The target is an FHA domain-containing protein from Vulcanisaeta.

Target sequence: MGTSEETRRIDIPTTETMRRSINKLELIFIESPRDVMKDFKVMFDLSIIKEITLGRSPENVVVIPDPTVSRKHAVITVINNEELLLKDLNSTNGTYVLDGGSFKKISEYRFSDDIVVRLGYYTVVKLSIIGEGQ

Starting binder: MKRVRIEVSYNKEIPALGRRLKKLGFKKHPFRLEYYRDQDVKEAIETFLKAHRAIIATLDEYPEAGLKATLEIFAIN

Predicted complex (target, then binder):
Amino acid sequence: MGTSEETRRIDIPTTETMRRSINKLELIFIESPRDVMKDFKVMFDLSIIKEITLGRSPENVVVIPDPTVSRKHAVITVINNEELLLKDLNSTNGTYVLDGGSFKKISEYRFSDDIVVRLGYYTVVKLSIIGEGQ
Amino acid sequence: MKRVRIEVSYNKEIPALGRRLKKLGFKKHPFRLEYYRDQDVKEAIETFLKAHRAIIATLDEYPEAGLKATLEIFAIN
């Protein structure tokens, strides 16, 4: 059990009616040093969870069993009704986003469409955003 | 107070998964390959994390079974 609700908050969102609303985030393990993790899927209703931590420690919202991933590696936060922010938490081996056929290191990355992310050296996840009516 | 469902769906019955999830207060769907728990949103994330760990423990225990699972948390009425 962690200590703080702040790292794994569940809140009722306030949504502006004039914008496209993101509704759910789907995370699928594409690659892992542990083959059993492939195709494991975690899905989040973004109306109730605004902060999704990723890392090797079992206290993360998404637990990544990869020795090259930091205990508290990265976090995804809801910025607004249309965008999410992926932020590296000063991880040892970095957080990378697939762009133009190669993984590029990021410290912060805003996204509103599907992205493919590598955490550390081996773990690759696909993040899919599901909006209104999806 | 908002209520949520935490849901685990899977591709095949593995008794250890069911036992782990029932110990966490999940109920088995009567005819789908699915366990769920409905509760108030307060402290729901802790239940979600325990389910996450239960799934990983099952994957580790039965690596050749080909278990594919989805863990989801969403708002309900």
């Amino acid at each position: 059990m962690g200590t703080s609700e702040e790292t794994r908050r569940i809140d009722i969102p306030t949504t502006e009616t004039m914008r496209r609303s993101i509704n759910k985030l789907e995370l699928i393990f594409i690659e892992s040093p542990r083959d059993v993790m492939k195709d494991f899927k975690v899905m989040f209703d973004l109306s109730i969870i605004k902060e999704i931590t990723l890392g090797r420690s079992p206290e993360n919202v998404v637990v990544i069993p990869d020795p090259t991933v930091s205990r508290k590696h990265a976090v995804i936060t809801v910025i607004n009704n249309e965008e999410l922010l992926l932020k590296d938490l000063n991880s040892t081996n970095g957080t990378y986003v697939l762009d133009g056929g190669s993984f590029k290191k990021i410290s912060e990355y805003r996204f509103s469409d599907d992205i493919v992310v590598r955490l550390g050296y081996y773990t690759v996840v696909k993040l899919s955003i599901i909006g209104e009516g999806q | 107070m908002k209520r949520v469902r935490i849901e685990v769906s899977y591709n095949k019955e593995i008794p250890a998964l069911g036992r782990r999830l029932k110990k966490l207060g999940f109920k088995k769907h009567p005819f789908r390959l699915e366990y769920y728990r409905d509760q108030d949103v307060k402290e729901a994330i802790e239940t979600f994390l325990k389910a996450h760990r239960a799934i990983i423990a099952t994957l580790d225990e039965y690596p050749e079974a080909g278990l594919k699972a989805t863990l989801e948390i969403f708002a309900i009425n």

All structures and binding outcomes here are computed predictions, with no measurements behind them.

## Mutant 1: F48Q

The starting binder is the first baseline. In its helix 2, Phe48 rests against target Val42 and Phe44. What does F48Q do?

Result: The modelled interaction gets much weaker, and no reliable binding pose emerges. A flexible amide probably cannot replace the flat ring on this nonpolar patch.

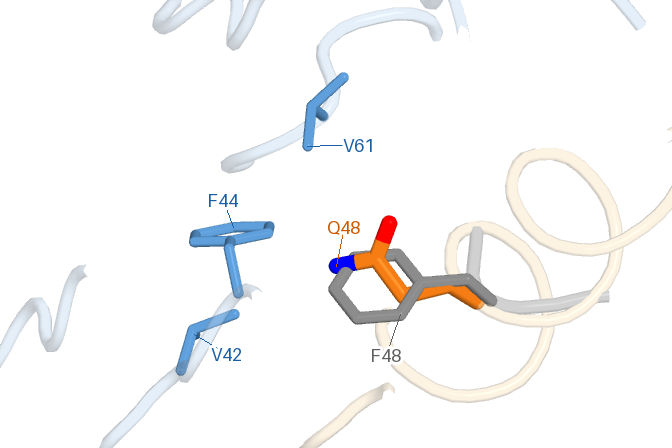
F48Q overlaid on the baseline pose, with the old side chain gray, the new one orange, and target Val42, Phe44 and Val61 blue. The close-ups each come from a single predicted structure, whose polar contacts are dashed; the text goes by what most predictions agree on, which may be fewer bonds.

## Mutant 2: V4I and I45Y

Binder Val4, in strand 1, touches target Ile48, while binder Ile45, in helix 2, touches target Ile49. How do V4I and I45Y fare together?

Result: The predicted effect is about neutral, so the baseline stays. Ile4 keeps the same partner, and Tyr45 shifts to target Val61, perhaps trading one contact for a comparable one.

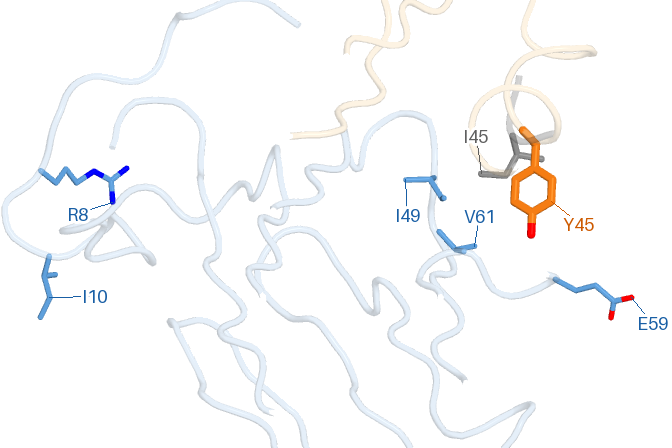
I45Y with target Ile49, Glu59 and Val61.

## Mutant 3: I56M

Ile56 in binder helix 2 lies against target Val63. What follows from I56M?

Result: The modelled interaction weakens, although Met56 reaches target Pro65 as well as Val63. The contacts do not explain this; methionine's flexibility may carry a cost.

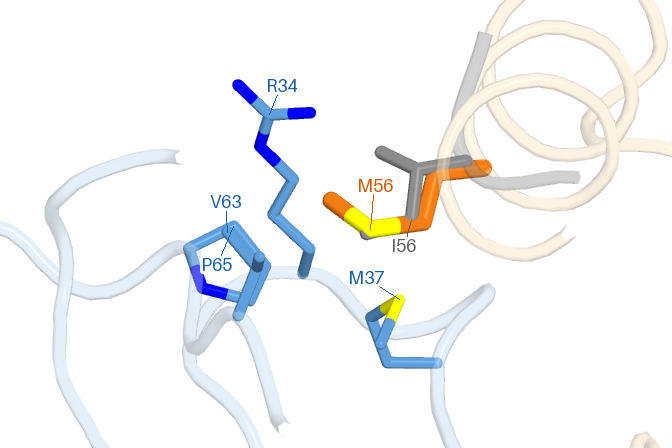
I56M with target Arg34, Met37, Val63 and Pro65.

## Mutant 4: F48I and T70D

Binder Phe48 contacts target Val42 and Phe44, and Thr70 in binder strand 3 contacts target Lys41 and Met43. What happens with F48I and T70D?

Result: The predicted effect is strongly negative, and the binder cannot be placed with confidence. Losing the ring is a plausible cause, given F48Q, but Asp70 may contribute.

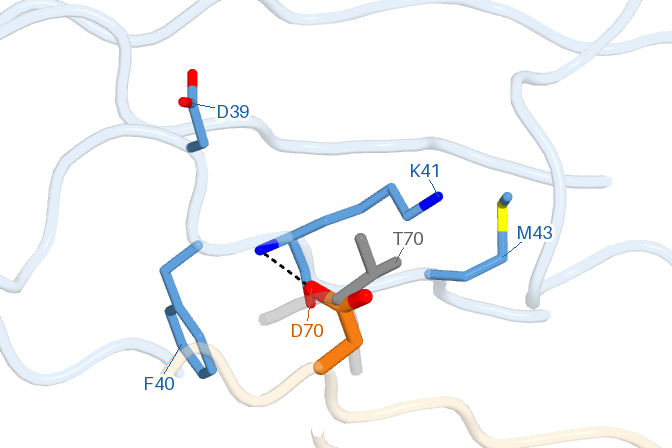
T70D with target Asp39, Phe40, Lys41 and Met43.

## Mutant 5: I55V and D60F

In binder helix 2, Ile55 touches target Phe40 and Asp60 forms a salt bridge with target Arg34. What is the effect of I55V with D60F?

Result: The modelled interaction gets stronger, and this mutant becomes the baseline. Val55 still touches Phe40, while Phe60 spreads over target Arg34, Val36, Met37 and Pro65. Binder Ala75 also gains contact with target Ile48. Covering a largely nonpolar patch probably outweighs the lost salt bridge, though the two mutations are not separated here.

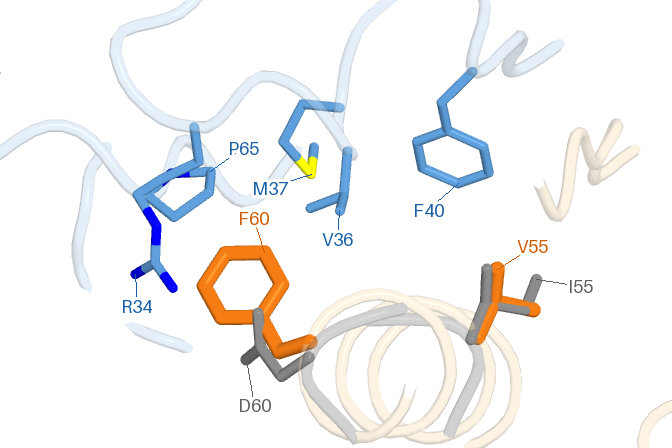
D60F and I55V with target Arg34, Val36, Met37, Phe40 and Pro65.

## Mutant 6: K68Y

Lys68, in a binder loop, hydrogen-bonds to the backbone of target Lys38 and lies against target Asp39, forming a salt bridge. How does K68Y compare?

Result: A large negative effect is predicted. Tyr68 still touches Asp39 but makes neither polar interaction, suggesting that lysine's charged tip matters here.

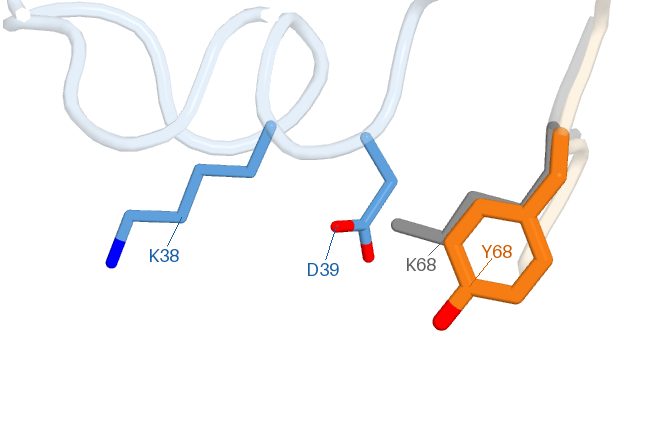
K68Y with target Lys38 and Asp39.

## Mutant 7: F48Y and E72K

Binder Phe48 sits against target Val42 and Phe44. Glu72, in binder strand 3, pairs with target Lys24 and touches Met43. What do F48Y and E72K do?

Result: The modelled interaction becomes far weaker, with no dependable pose. The added hydroxyl may not fit, and Lys72 may repel target Lys24; either could be responsible.

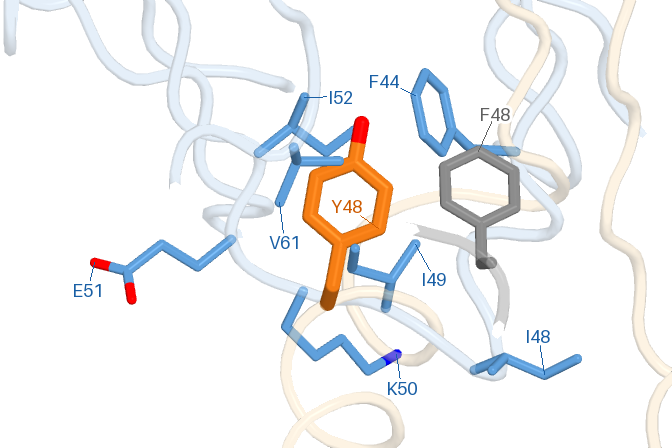
F48Y overlaid on the baseline pose, near target Phe44, Ile48, Ile49 and Val61.

## Mutant 8: F48V and L59Y

Along binder helix 2, Phe48 meets target Val42 and Phe44, and Leu59 meets target Val36. What comes of F48V with L59Y?

Result: The predicted effect is sharply negative, leaving the pose uncertain. Valine probably covers too little of the ring's site, although the bulkier Tyr59 could also interfere.

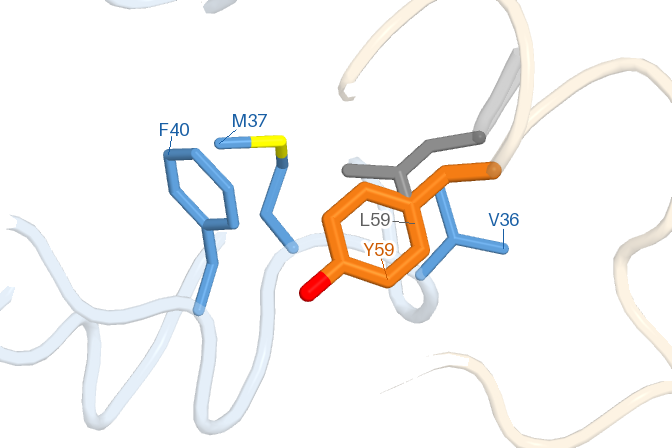
L59Y with target Val36, Met37 and Phe40.

## Mutant 9: L59I and L71Q

Binder Leu59 touches target Val36. Leu71, in binder strand 3, contacts target Phe40 and makes backbone hydrogen bonds with Lys41 and Met43. How do L59I and L71Q fare?

Result: The modelled interaction is much weaker, and no convincing pose appears. Glutamine may put a polar group in the nonpolar packing beside the paired strands, but its effect cannot be separated from that of Ile59.

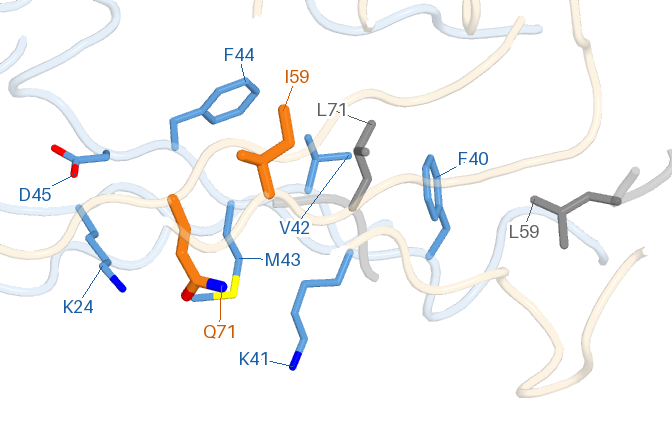
L71Q and L59I overlaid on the baseline pose, near target Phe40, Lys41, Val42 and Met43.

## Mutant 10: T70K and I73F

In binder strand 3, Thr70 touches target Lys41 and Met43. Binder Ile73 pairs its backbone with target Met43 and Asp45 and contacts Phe44 and Ile48. What follows from T70K and I73F?

Result: The predicted effect is large and negative. Lys70 gains a salt bridge to target Glu26 and keeps Lys41, but loses Met43. Phe73 touches target Ile48 and Ile49, without the Phe44 contact or the backbone bonds. The larger ring may pry the strands apart, though neither mutation is tested alone.

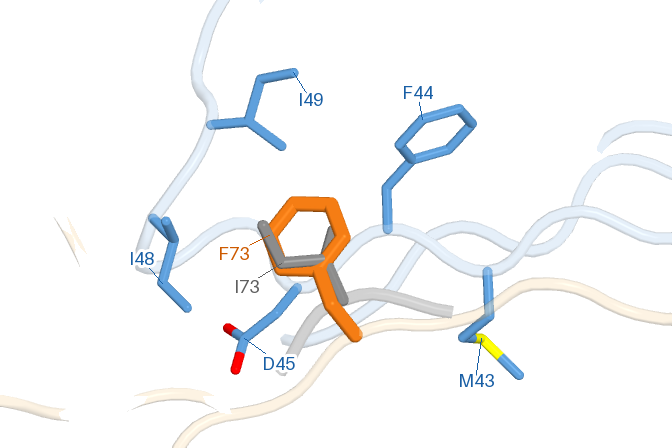
I73F with target Met43, Phe44, Asp45, Ile48 and Ile49.

## Mutant 11: H52D and A69W

His52, in binder helix 2, contacts target Phe40 and Val63 and hydrogen-bonds to the latter's backbone. Ala69, in binder strand 3, touches Phe40 and pairs with the backbone of target Lys41. What do H52D and A69W do?

Result: The modelled interaction weakens greatly, and the binder has no reliable placement. Burying a charge, crowding Phe40 with tryptophan, or both could account for it.

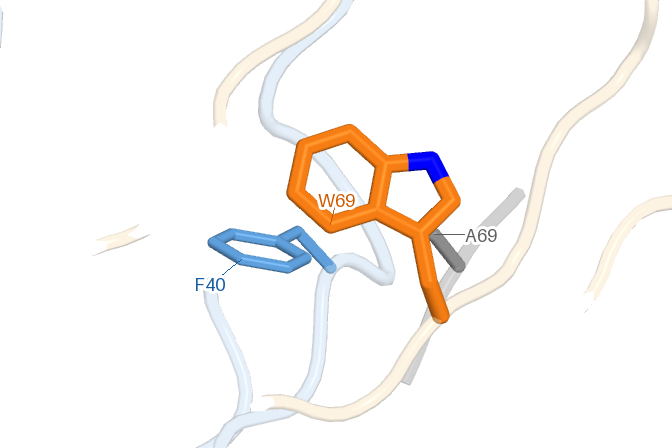
A69W overlaid on the baseline pose, beside target Phe40.

## Mutant 12: R53Q

Arg53 in binder helix 2 hydrogen-bonds to the backbone of target Pro58. What is the effect of R53Q?

Result: The predicted effect is positive, and R53Q joins the baseline. Gln53 only grazes Pro58 in this model, so the contacts offer no clear explanation.

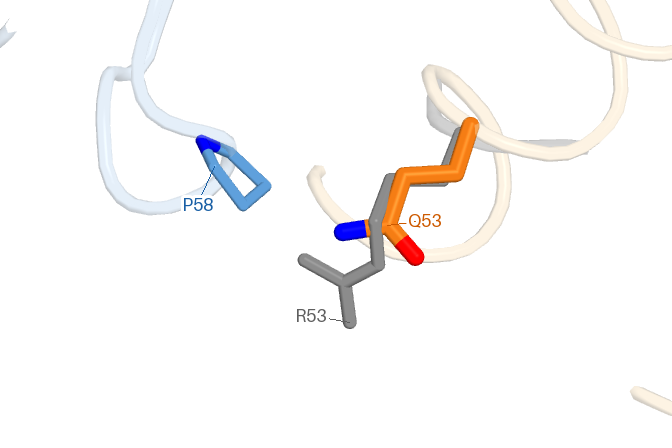
R53Q beside target Pro58.

## Mutant 13: F60L

Binder Phe60 covers target Arg34, Val36, Met37 and Pro65. How does F60L compare?

Result: The modelled interaction gets weaker. Leu60 retains only Arg34, supporting the idea that the broad ring is valuable because it spans this patch.

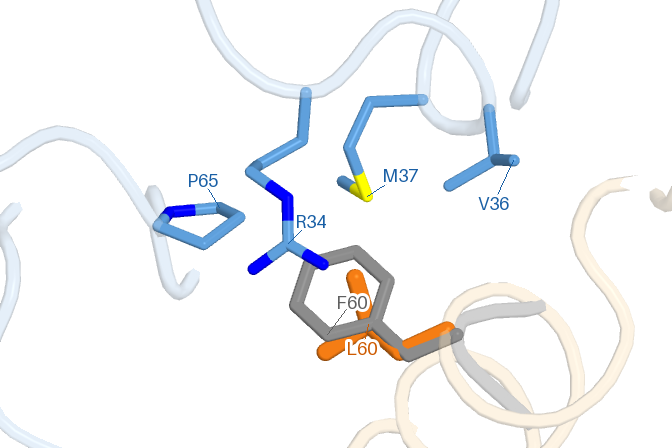
F60L with target Arg34, Val36, Met37 and Pro65.

## Mutant 14: F48N and A75V

Binder Phe48 now contacts target Val42, Phe44 and Val61. Ala75, in binder strand 3, touches target Ile48 and bonds through its backbone to Asp45. What happens with F48N and A75V?

Result: A strongly negative effect is predicted. Val75 keeps alanine's contacts, but Asn48 merely brushes Phe44. Binder Ala69 and Leu71 lose target Phe40, and binder Phe74 loses target Asp45. New contacts, from binder His52 to the target Val61 backbone and binder Ile56 to Phe40, do not compensate. The missing ring is the likelier cause.

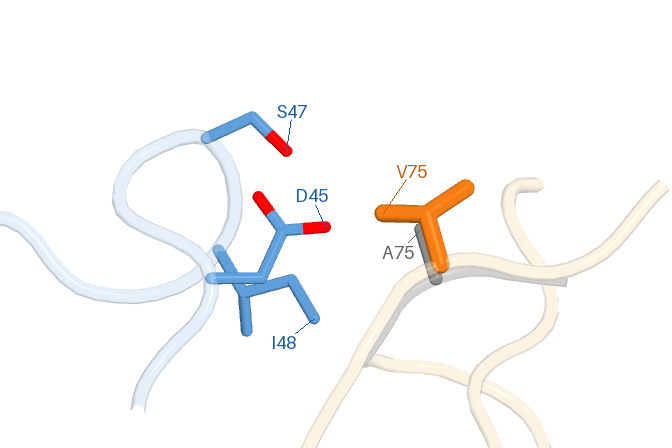
A75V with target Asp45, Ser47 and Ile48.

## Mutant 15: F48H and L49I

Binder Phe48 lies against target Val42, Phe44 and Val61, and its helix neighbor Leu49 also touches Val61. What comes of F48H with L49I?

Result: The modelled interaction grows stronger, and both mutations enter the baseline. His48 contacts Phe44 and Val61 and hydrogen-bonds to the Val61 backbone, while binder Ile49 moves to target Glu59 and Asn60. Histidine may suit the site as a compact ring with a polar edge, but the gain belongs to the pair.

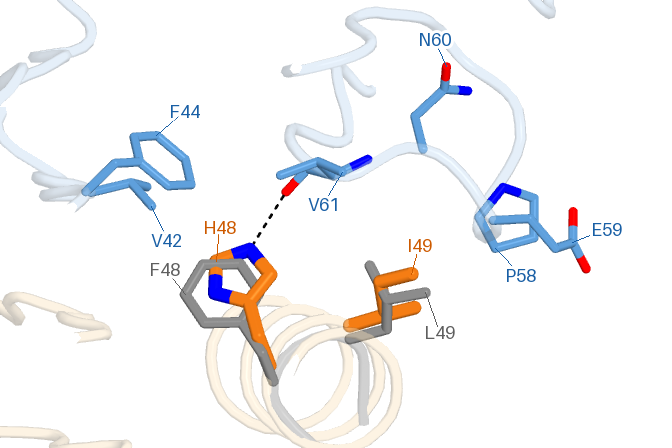
F48H and L49I with target Val42, Phe44, Glu59, Asn60 and Val61.

## Mutant 16: H52S

Binder His52 touches target Phe40, Val62 and Val63 and bonds to the Val63 backbone. What does H52S do?

Result: The modelled interaction is essentially unchanged, and the baseline keeps His52. Ser52 makes only glancing contact with target Phe40 and Val61, and binder His48 loses its packing and hydrogen bond with Val61. New contacts, from binder Ile49 to Val61 and binder Ile56 to Phe40, may compensate. Neither histidine's hydrogen bond appears indispensable.

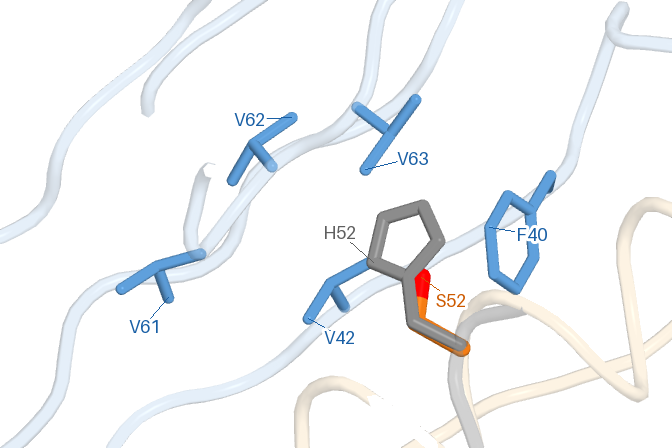
H52S with target Phe40, Val61, Val62 and Val63.

## Mutant 17: I45F and T70W

Binder Ile45 touches target Ile49, and binder Thr70 touches target Lys41 and Met43. How do I45F and T70W fare?

Result: The predicted effect is heavily negative. Phe45 adds target Ile48, but Trp70 loses Met43. Binder His48, Lys68 and Ala75 also lose packing against target Val61, Asp39 and Ile48, respectively. One or both bulky rings may shift the binder out of position.

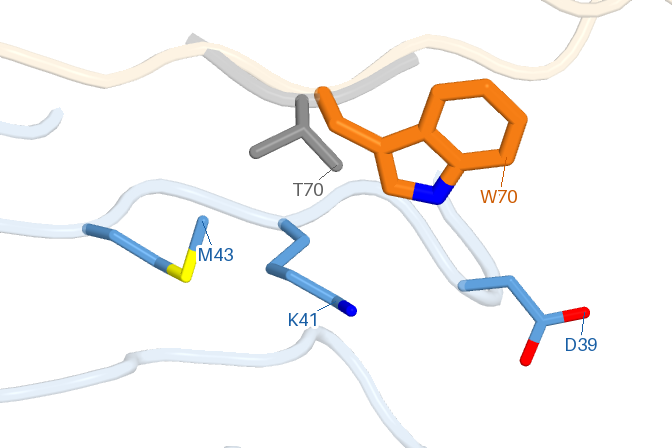
T70W with target Asp39, Lys41 and Met43.

## What the target wants

The best design is mutant 15, which carries F48H, L49I, R53Q, I55V and D60F. Its modelled interaction is far stronger than the starting binder's, and its interface is predicted with confidence.

Final binder: MKRVRIEVSYNKEIPALGRRLKKLGFKKHPFRLEYYRDQDVKEAIETHIKAHQAVIATLFEYPEAGLKATLEIFAIN

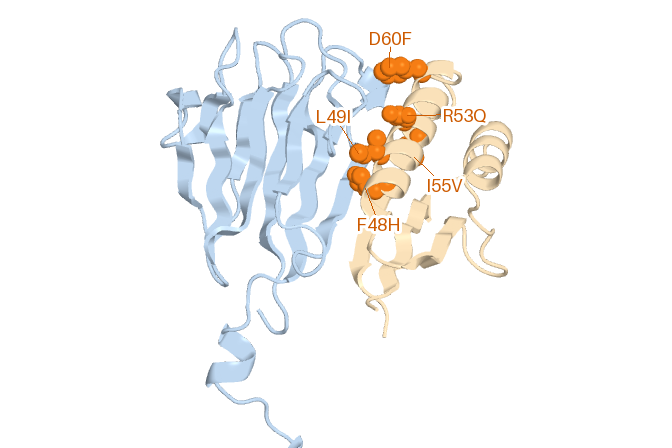
The final complex, with the target pale blue, the binder pale orange, and side chains that differ from the start as orange spheres.

The predictions favor a binder whose strand 3 pairs with the backbone of target Lys41, Met43 and Asp45 while helix 2 covers the adjoining nonpolar surface. On the binder's strand, they favor small Ala69 and Thr70, aliphatic Leu71 and Ile73, and Glu72 opposite target Lys24. Bulky or differently charged replacements, and glutamine at 71, fare poorly, though all are tested in pairs. Just before the strand, binder Lys68 supplies a favored positive charge beside target Asp39.

On the binder's helix, the predictions favor a compact ring at 48, either phenylalanine or histidine alongside Ile49. Every mutant with an amide, a branched aliphatic residue or tyrosine at 48 is predicted to bind far more weakly. Glutamine is preferred to arginine at 53, isoleucine to methionine at 56, and phenylalanine to leucine at 60, while 52 tolerates serine. Above all, the predictions argue against gaining a local contact at the expense of the strand pairing or the packing around it.